A glutamate in a surface loop, with an arginine immediately beside it, marked the site addressed on the copper chaperone NosL. The binder was a 125-residue nanobody (VHH), and residues were numbered sequentially along each chain rather than by an antibody scheme. All structures and outcomes came from computational prediction of the interface, and none was measured in an experiment.

Target sequence: MKKWILIAITVMILSGCGETDFTPRAIEAETDICAVCNMSITHEEYAAQLIEEDGDHLVFDDLGCLIEHINEMDQAELGAAFIKDAQTNEWLNIERAAYVYAPGEWTPMSYHVLAFENTDAAQQWLDGGQQGELLALDDLYGFDWGNHH

Starting nanobody: QVQLVESGGGLVQPGGSLRLSCAASGFTLKLFGMNWVRQPPGKGLEWVSDILSGGGTTTYADSVEGRFTIIRDNDKKMVYLQMTSLKTEDTAVYYCARGGYRSSSGNYLEGLDYEGQGTQVTVSS

The two are predicted to dock like this:
């Protein structure tokens, strides 16, 4: 009887108690340094972050710096990445966000890409008289982010 | 040169199980969330499930939650849909899909880059 109880407990322990935490964290404006440009994060509403598979955490000034890092990193080490929602300031997983290229909008590194929680939010923002176009995540990986520094 | 190839569909009785497979090639699977979508007879596309690149974050349409499980294997470049407790309403062509973003009004994927030719699932007694 004791053996079967121990086996059941062992199986339950193996079912996922040690998985890496991919929860985004708050930006610490006076402490956090962008991993690409080595400057303090001053505009938290545009910030991005990346969590590696081992749980290591990197922060970025904006989406452009994040994507530049992903393009240069060992991509097997990517756990999750996040960007601030342009309207709600909530963290969005980059794989579920909708994107707008909006050349008339200011962004910290002048990449002019905003993220939204879904297509309807992005389209409502555009319908408010803004100029821009919807982008997919694949478009961002191919974008030339380096020309404005 | 992106390719998604679905397989594993077939005829099954209500209450039965199937596992669908999607072989991905021509891109770095690890960088993308992946989706299953379906087209029931005479209807439009309906989103079924997604799985993020980290592998632990999944979502499901209400109609399949608790019955279907999406799985990815980045090393083998595979995505799976394990279906159990199948209903006649699950009869559809099932597509594996990359990219895009969901409309809040439905399961339409705007900017969906690539989907395969699909695999037919028929649930009938």
């Amino acid at each position: 009887m004791k053996k079967w109880i121990l086996i059941a407990i062992t199986v339950m322990i193996l079912s996922g108690c040690g998985e890496t935490d991919f929860t985004p964290r708050a930006i610490e404006a006076e402490t956090d340094i962008c991993a690409v440009c080595n400057m303090s994060i001053t505009h938290e509403e545009y910030a991005a972050q990346l969590i590696e598979e081992d749980g290591d955490h990197l922060v970025f000034d904006d989406l452009g710096c994040l994507i530049e890092h992903i393009n240069e990193m060992d991509q097997a080490e990517l756990g999750a990445a996040f960007i601030k929602d342009a309207q709600t300031n909530e963290w969005l997983n980059i794989e579920r966000a909708a994107y707008v290229y909006a050349p008339g909008e200011w962004t910290p590194m002048s990449y002019h890409v905003l993220a939204f929680e879904n297509t309807d939010a992005a389209q409502q923002w555009l319908d408010g008289g803004q100029q821009g176009e919807l982008l997919a995540l694949d478009d961002l990986y191919g974008f030339d982010w380096g020309n404005h520094h | 040169q992106v390719q998604l190839v679905e397989s594993g569909g077939g005829l099954v009785q209500p209450g039965g199980s199937l596992r669908l497979s999607c072989a991905a090639s021509g891109f770095t699977l690890k960088l993308f969330g992946m989706n299953w979508v379906r087209q029931p007879p005479g209807k439009g596309l309906e989103w079924v499930s997604d799985i993020l690149s980290g592998g632990g974050t999944t979502t499901y349409a209400d109609s399949v939650e608790g019955r279907f499980t999406i799985i990815r294997d980045n090393d083998k470049k595979m995505v799976y849909l394990q279906m159990t407790s199948l209903k006649t309403e699950d009869t559809a062509v099932y597509y594996c899909a990359r990219g895009g973003y969901r409309s809040s009004s439905g399961n339409y994927l705007e900017g969906l880059d690539y989907e395969g030719q699909g695999t037919q699932v028929t649930v009938s007694s």

In the starting model, that pair, NosL E95 and R96, lay against nanobody L52, while nanobody S53 hydrogen-bonded to E95 and D50 formed a salt bridge with R96. Further salt bridges joined nanobody K30 to NosL E53 and nanobody R98 to NosL D138. Nanobody L31 and F32 rested against NosL Y141.

## Round 1: S53G/S104Y

The double mutation S53G/S104Y was predicted to be helpful, and the variant became the current lead. Nanobody position 53 gave up its side-chain hydrogen bond to NosL E95 but kept the backbone one. Nanobody S104 had hydrogen-bonded to NosL D120, whereas Y104 only grazed NosL T119.

The nanobody also shifted, forming hydrogen bonds from its K30 to the NosL A76 backbone, from its G54 backbone to E95, and from its G55 backbone to that of NosL G79. Nanobody R102 no longer sat near the similarly charged NosL R96. The new seating probably explained the gain, but neither mutation could be credited alone.

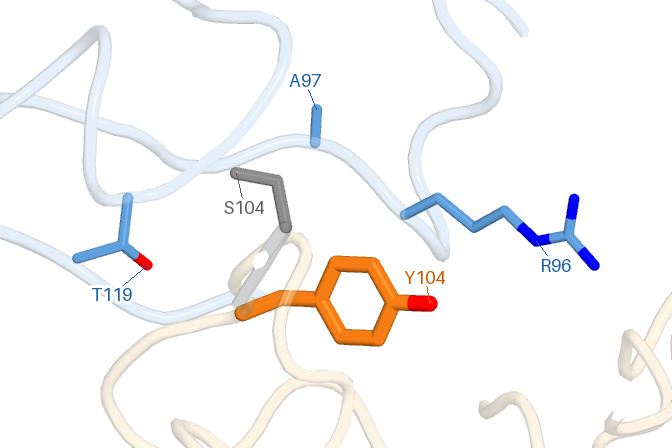
S104Y near NosL R96, A97 and T119, with the old binder laid onto the new pose, the old side chain in gray, the new in orange and target residues in blue. The close-ups each come from a single predicted structure, whose polar contacts are dashed; the text goes by what most predictions agree on, which may be fewer bonds.

## Round 2: K30Y

K30Y was predicted to be very harmful. In the current lead, the lysine paired with NosL E53, hydrogen-bonded to the backbones of NosL A76 and L78, and lay against both residues. With tyrosine, the nanobody could not be placed reliably. A neutral ring presumably could not replace a flexible, charged group suited to both a carboxylate and backbone carbonyls.

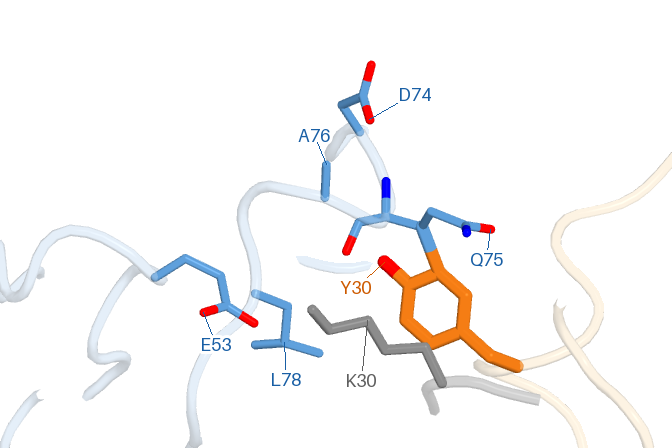
K30Y beside NosL E53, A76 and L78.

## Round 3: G54F

The prediction for G54F was harmful, and the mutation was not kept. Phenylalanine preserved the glycine's backbone hydrogen bond to NosL E95 and added packing against NosL L78, G79, A80, I94 and E95. Elsewhere, nanobody K30 gained contact with NosL Q75, and the nanobody L31 backbone bonded to NosL Y141. However, nanobody G33 lost its hydrogen bond to E95, and nanobody F32 and G100 lost their contacts with NosL L137. Accommodating the ring may have cost more than its packing returned.

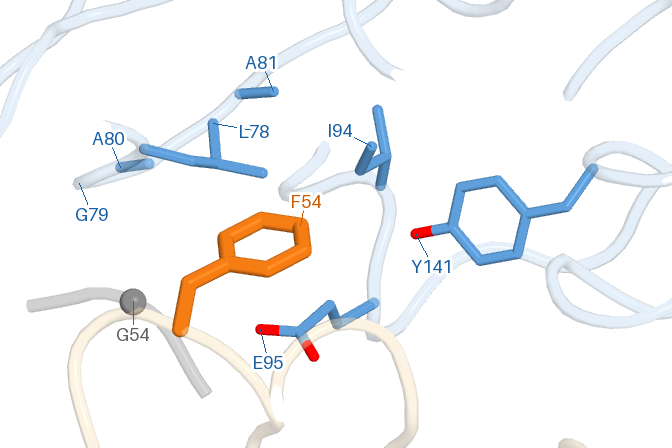
G54F among NosL L78, G79, A80, I94 and E95.

## Round 4: L52Y

L52Y was predicted to be strongly harmful relative to the current lead. Leucine had rested on NosL E95 and R96, whose aliphatic stems can support a nonpolar side chain despite their charged tips. The variant gave no dependable complex, suggesting that the longer, rigid ring fitted this surface poorly.

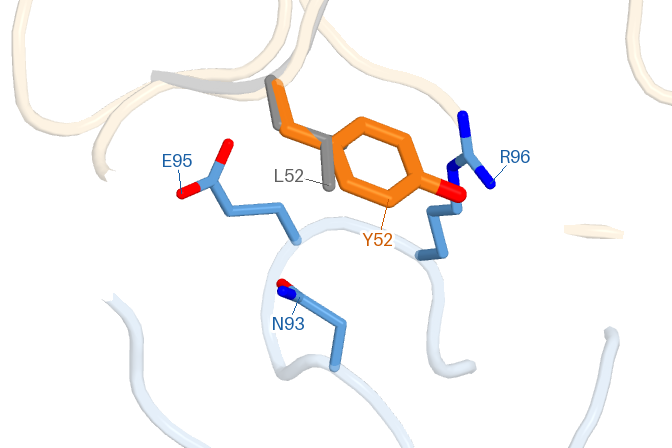
L52Y near NosL N93, E95 and R96, with the variant laid onto the earlier design's pose.

## Round 5: L52E

A severely harmful effect was also predicted for L52E. The leucine's packing on NosL E95 and R96 gave way to an uncertain binding arrangement. Glutamate might have paired with R96, but it would also have brought negative charge close to E95. Together with L52Y, this suggested a need for both leucine's shape and its nonpolar character.

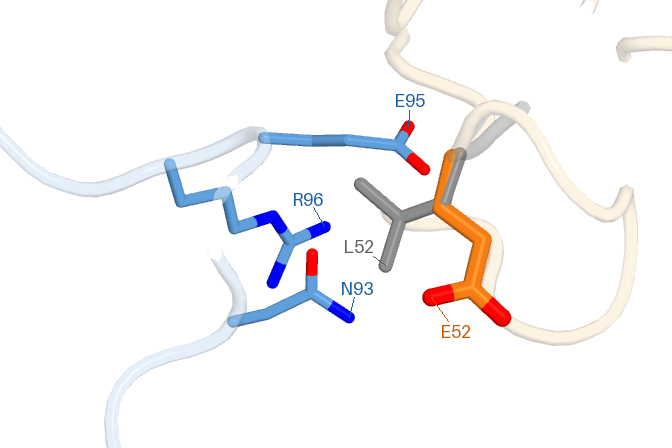
L52E near NosL N93, E95 and R96, with the variant superimposed on the earlier design's pose.

## Round 6: K30W

K30W was predicted to be harmful, leaving the current lead in place. Tryptophan lay against NosL M73, D74, Q75 and L78 but lacked the lysine's salt bridge to NosL E53 and its hydrogen bonds to the target backbone. Nanobody D75 gained a hydrogen bond to NosL Q75, while nanobody L31 lost contact with that glutamine and nanobody G100 lost its bond to NosL L137. Broader packing apparently did not make up for the polar interactions.

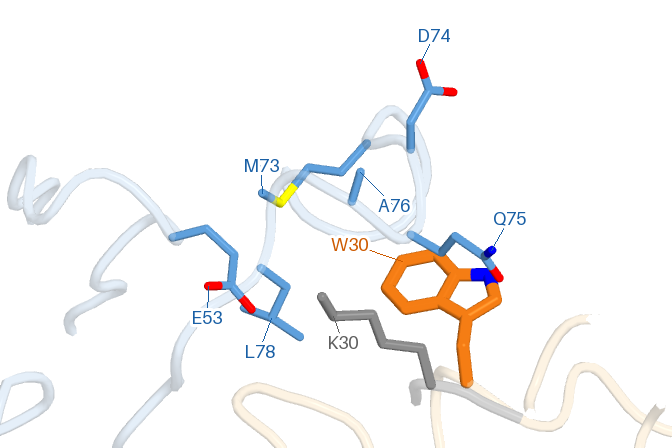
K30W with NosL E53, M73, D74, Q75 and L78.

## Round 7: K30G

K30G had a highly harmful predicted effect. Glycine left no side chain to reach NosL E53, A76 or L78, and no trustworthy pose emerged. Because removing bulk also hurt, crowding alone seemed unlikely to explain the results at nanobody position 30.

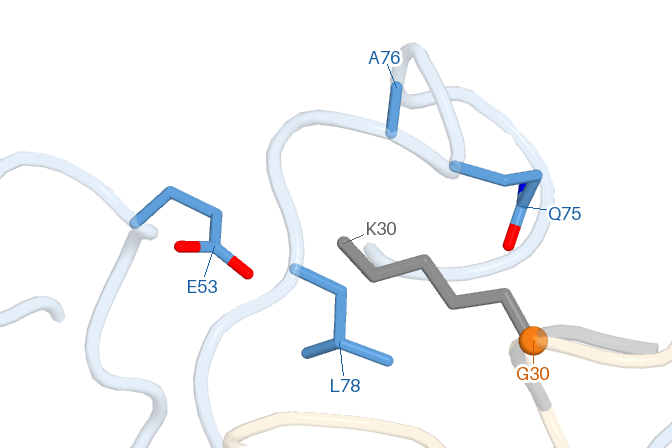
K30G near NosL E53, Q75, A76 and L78.

## Round 8: D50G/Y101D

The pair D50G/Y101D was predicted to be very harmful. In the current lead, nanobody D50 formed a salt bridge with NosL R96, whereas nanobody Y101 only brushed NosL A136. The variant had no well-defined placement. Losing the bridge was a plausible cause, as was adding a carboxylate near the acidic NosL D138, but the two effects were not separated.

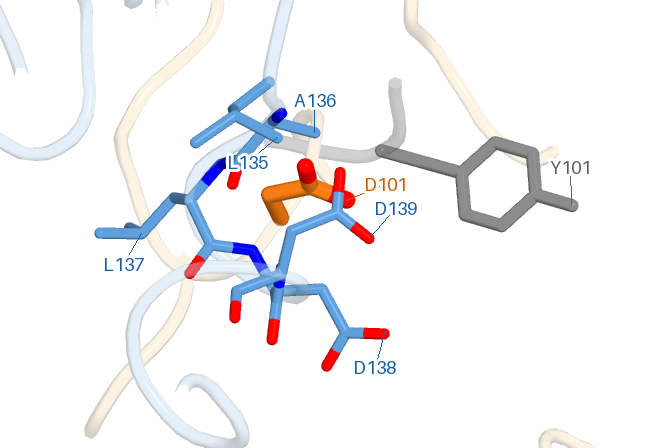
Y101D near NosL L135, A136, L137, D138 and D139, with the variant laid onto the earlier design's pose.

## Round 9: G53Y

For G53Y, the prediction was strongly harmful. The glycine had hydrogen-bonded to NosL E95 through its backbone, and with tyrosine the complex could not be modelled reliably. Serine had made the same backbone bond in the starting design, so the likely difficulty was the ring's size where the nanobody loop ran close to the target.

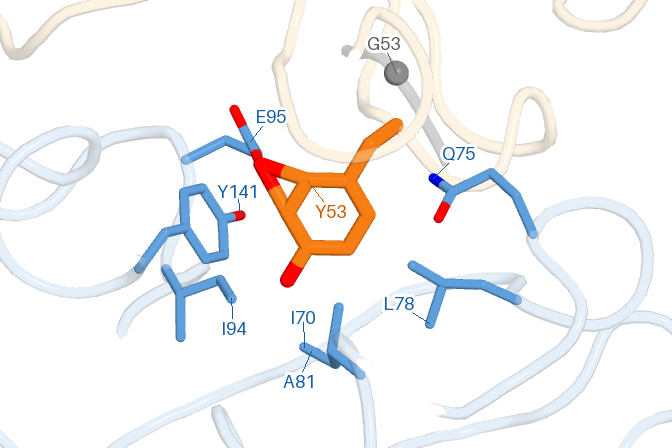
G53Y with NosL I70, Q75, L78, I94, E95 and Y141.

## Round 10: R98Y

R98Y was predicted to be severely harmful. Arginine had lain against NosL D138 and formed a salt bridge with it, whereas tyrosine found no consistent partner. Nanobody Y101 gained packing on NosL L134, L135 and A136, but the backbones of nanobody G54, G55 and G100 lost their bonds to NosL E95, G79 and L137, respectively. The arginine may therefore have helped seat the wider interface.

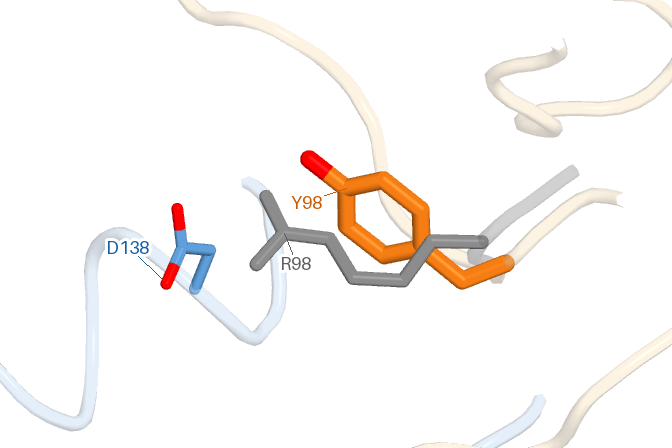
R98Y near NosL D138.

## Round 11: Y101T

Y101T was predicted to be helpful and was carried into the current lead. Both tyrosine and threonine made only marginal contact with NosL A136, so the contacts did not explain the improvement.

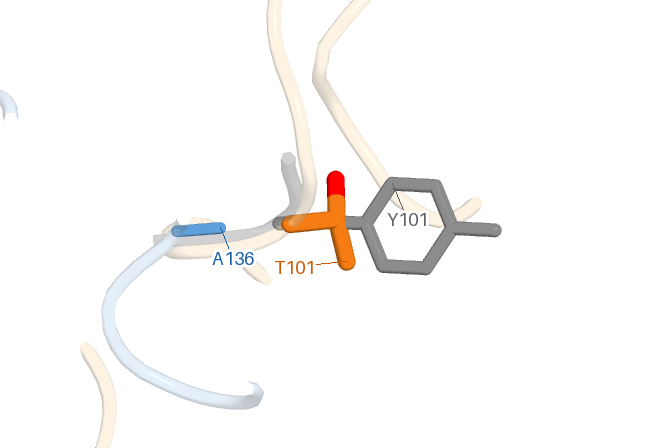
Y101T beside NosL A136.

## Round 12: G54F

Repeated on the lead containing T101, G54F was again predicted to be harmful. The residue kept its backbone bond to NosL E95 and added packing on NosL L78, G79, A80, I94 and E95, while nanobody L31 gained a backbone bond to NosL Y141. No contacts were lost this time, so the losses in round 3 could not explain both results. The loop may instead have relied on glycine's conformational freedom.

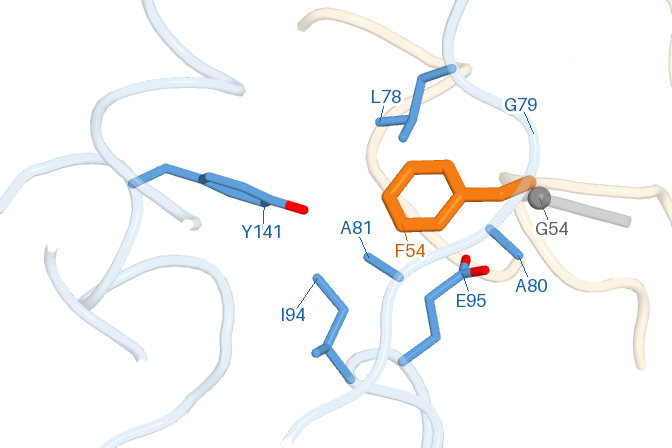
G54F alongside NosL L78, G79, A80, I94, E95 and Y141.

## Round 13: G33Y

A helpful effect was predicted for G33Y, and this variant became the current lead. Tyrosine retained the glycine's backbone hydrogen bond to NosL E95 and added packing against the same glutamate. Nanobody T101 also came to rest on NosL D138. The ring probably filled available space without disturbing the existing bonds.

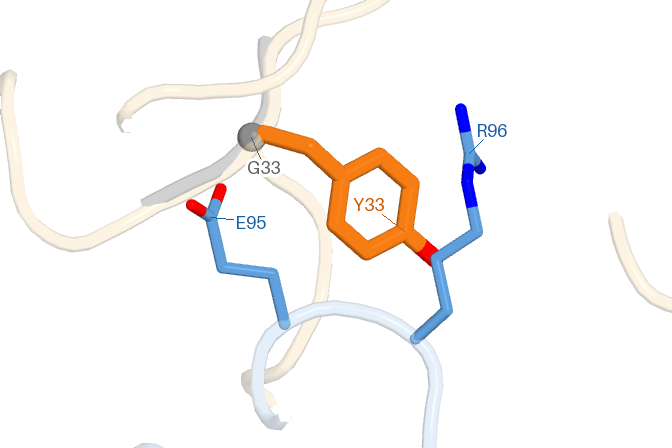
G33Y next to NosL E95 and R96.

## Round 14: K30G

On the updated lead, K30G was still predicted to be very harmful. The lysine's bonds to NosL E53, A76 and L78 disappeared, and glycine made no lasting contact. The nanobody shifted, breaking the bonds from its G54 and G55 to NosL E95 and G79 and separating its S103 from NosL L134. This supported a role for K30 in holding the overall orientation.

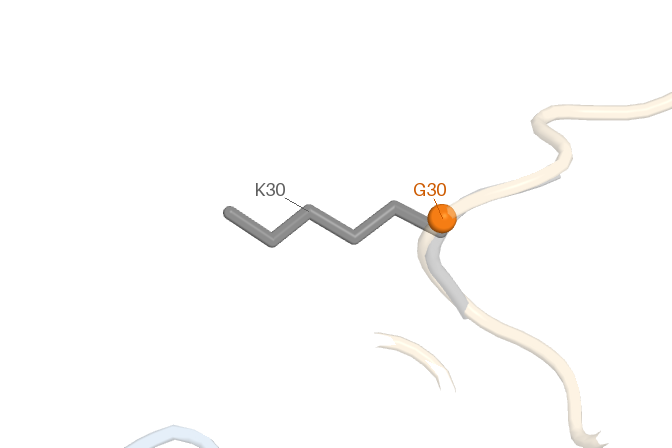
K30G with the old binder laid onto the new pose and no target residue close enough to be drawn.

## Round 15: F32L/L52I

F32L/L52I was predicted to be highly harmful and was not kept. Nanobody F32 had lain against NosL D138 and Y141, and nanobody L52 against NosL E95 and R96. Although both replacements were hydrophobic, the variant had no reliable pose. Shape probably mattered at one or both positions, but neither mutation was tested alone.

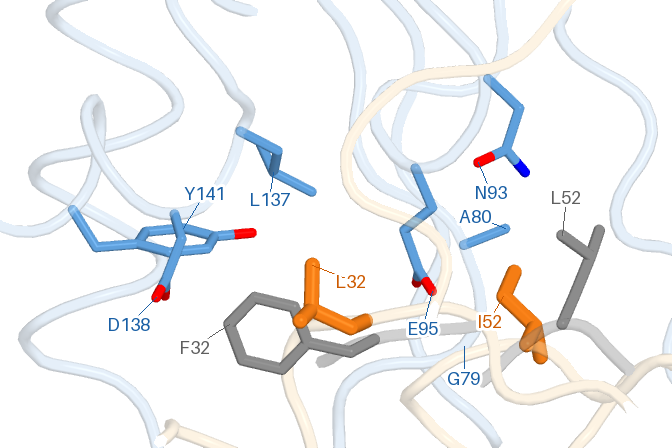
F32L/L52I with NosL N93, E95, L137, D138 and Y141.

## The final design and what the predictions favored

The best design carried G33Y/S53G/Y101T/S104Y. Its interface was modelled with confidence and was predicted to be far better than that of the starting nanobody.

Final nanobody: QVQLVESGGGLVQPGGSLRLSCAASGFTLKLFYMNWVRQPPGKGLEWVSDILGGGGTTTYADSVEGRFTIIRDNDKKMVYLQMTSLKTEDTAVYYCARGGTRSYSGNYLEGLDYEGQGTQVTVSS

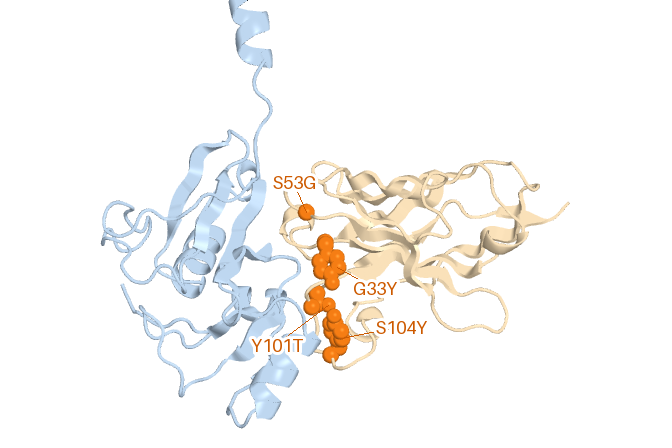
The whole final complex, with NosL in pale blue, the nanobody in pale orange and the side chains that differ from the start as orange spheres.

The predictions favored a binder that surrounded NosL E95, with tyrosine at nanobody position 33, leucine at 52, and glycines at 53 and 54 offering backbone hydrogen bonds. They also favored lysine at 30, reaching NosL E53 and the nearby backbone. Arginine was preferred to tyrosine at 98, although its salt bridge to NosL D138 was not among the final contacts, and threonine was preferred to tyrosine at 101. Nanobody D50 opposite NosL R96, F32 against NosL Y141 and Y104 on NosL T119 were supported only by paired mutations, while nanobody L31, G55 and G100 made contacts that went untested.

The changes to avoid were replacing K30 with an aromatic residue or glycine, placing tyrosine or glutamate at 52, and adding rings at 53 or 54. Extra packing was favored at 33, where the polar contacts survived, but a larger contact surface alone did not improve predicted binding.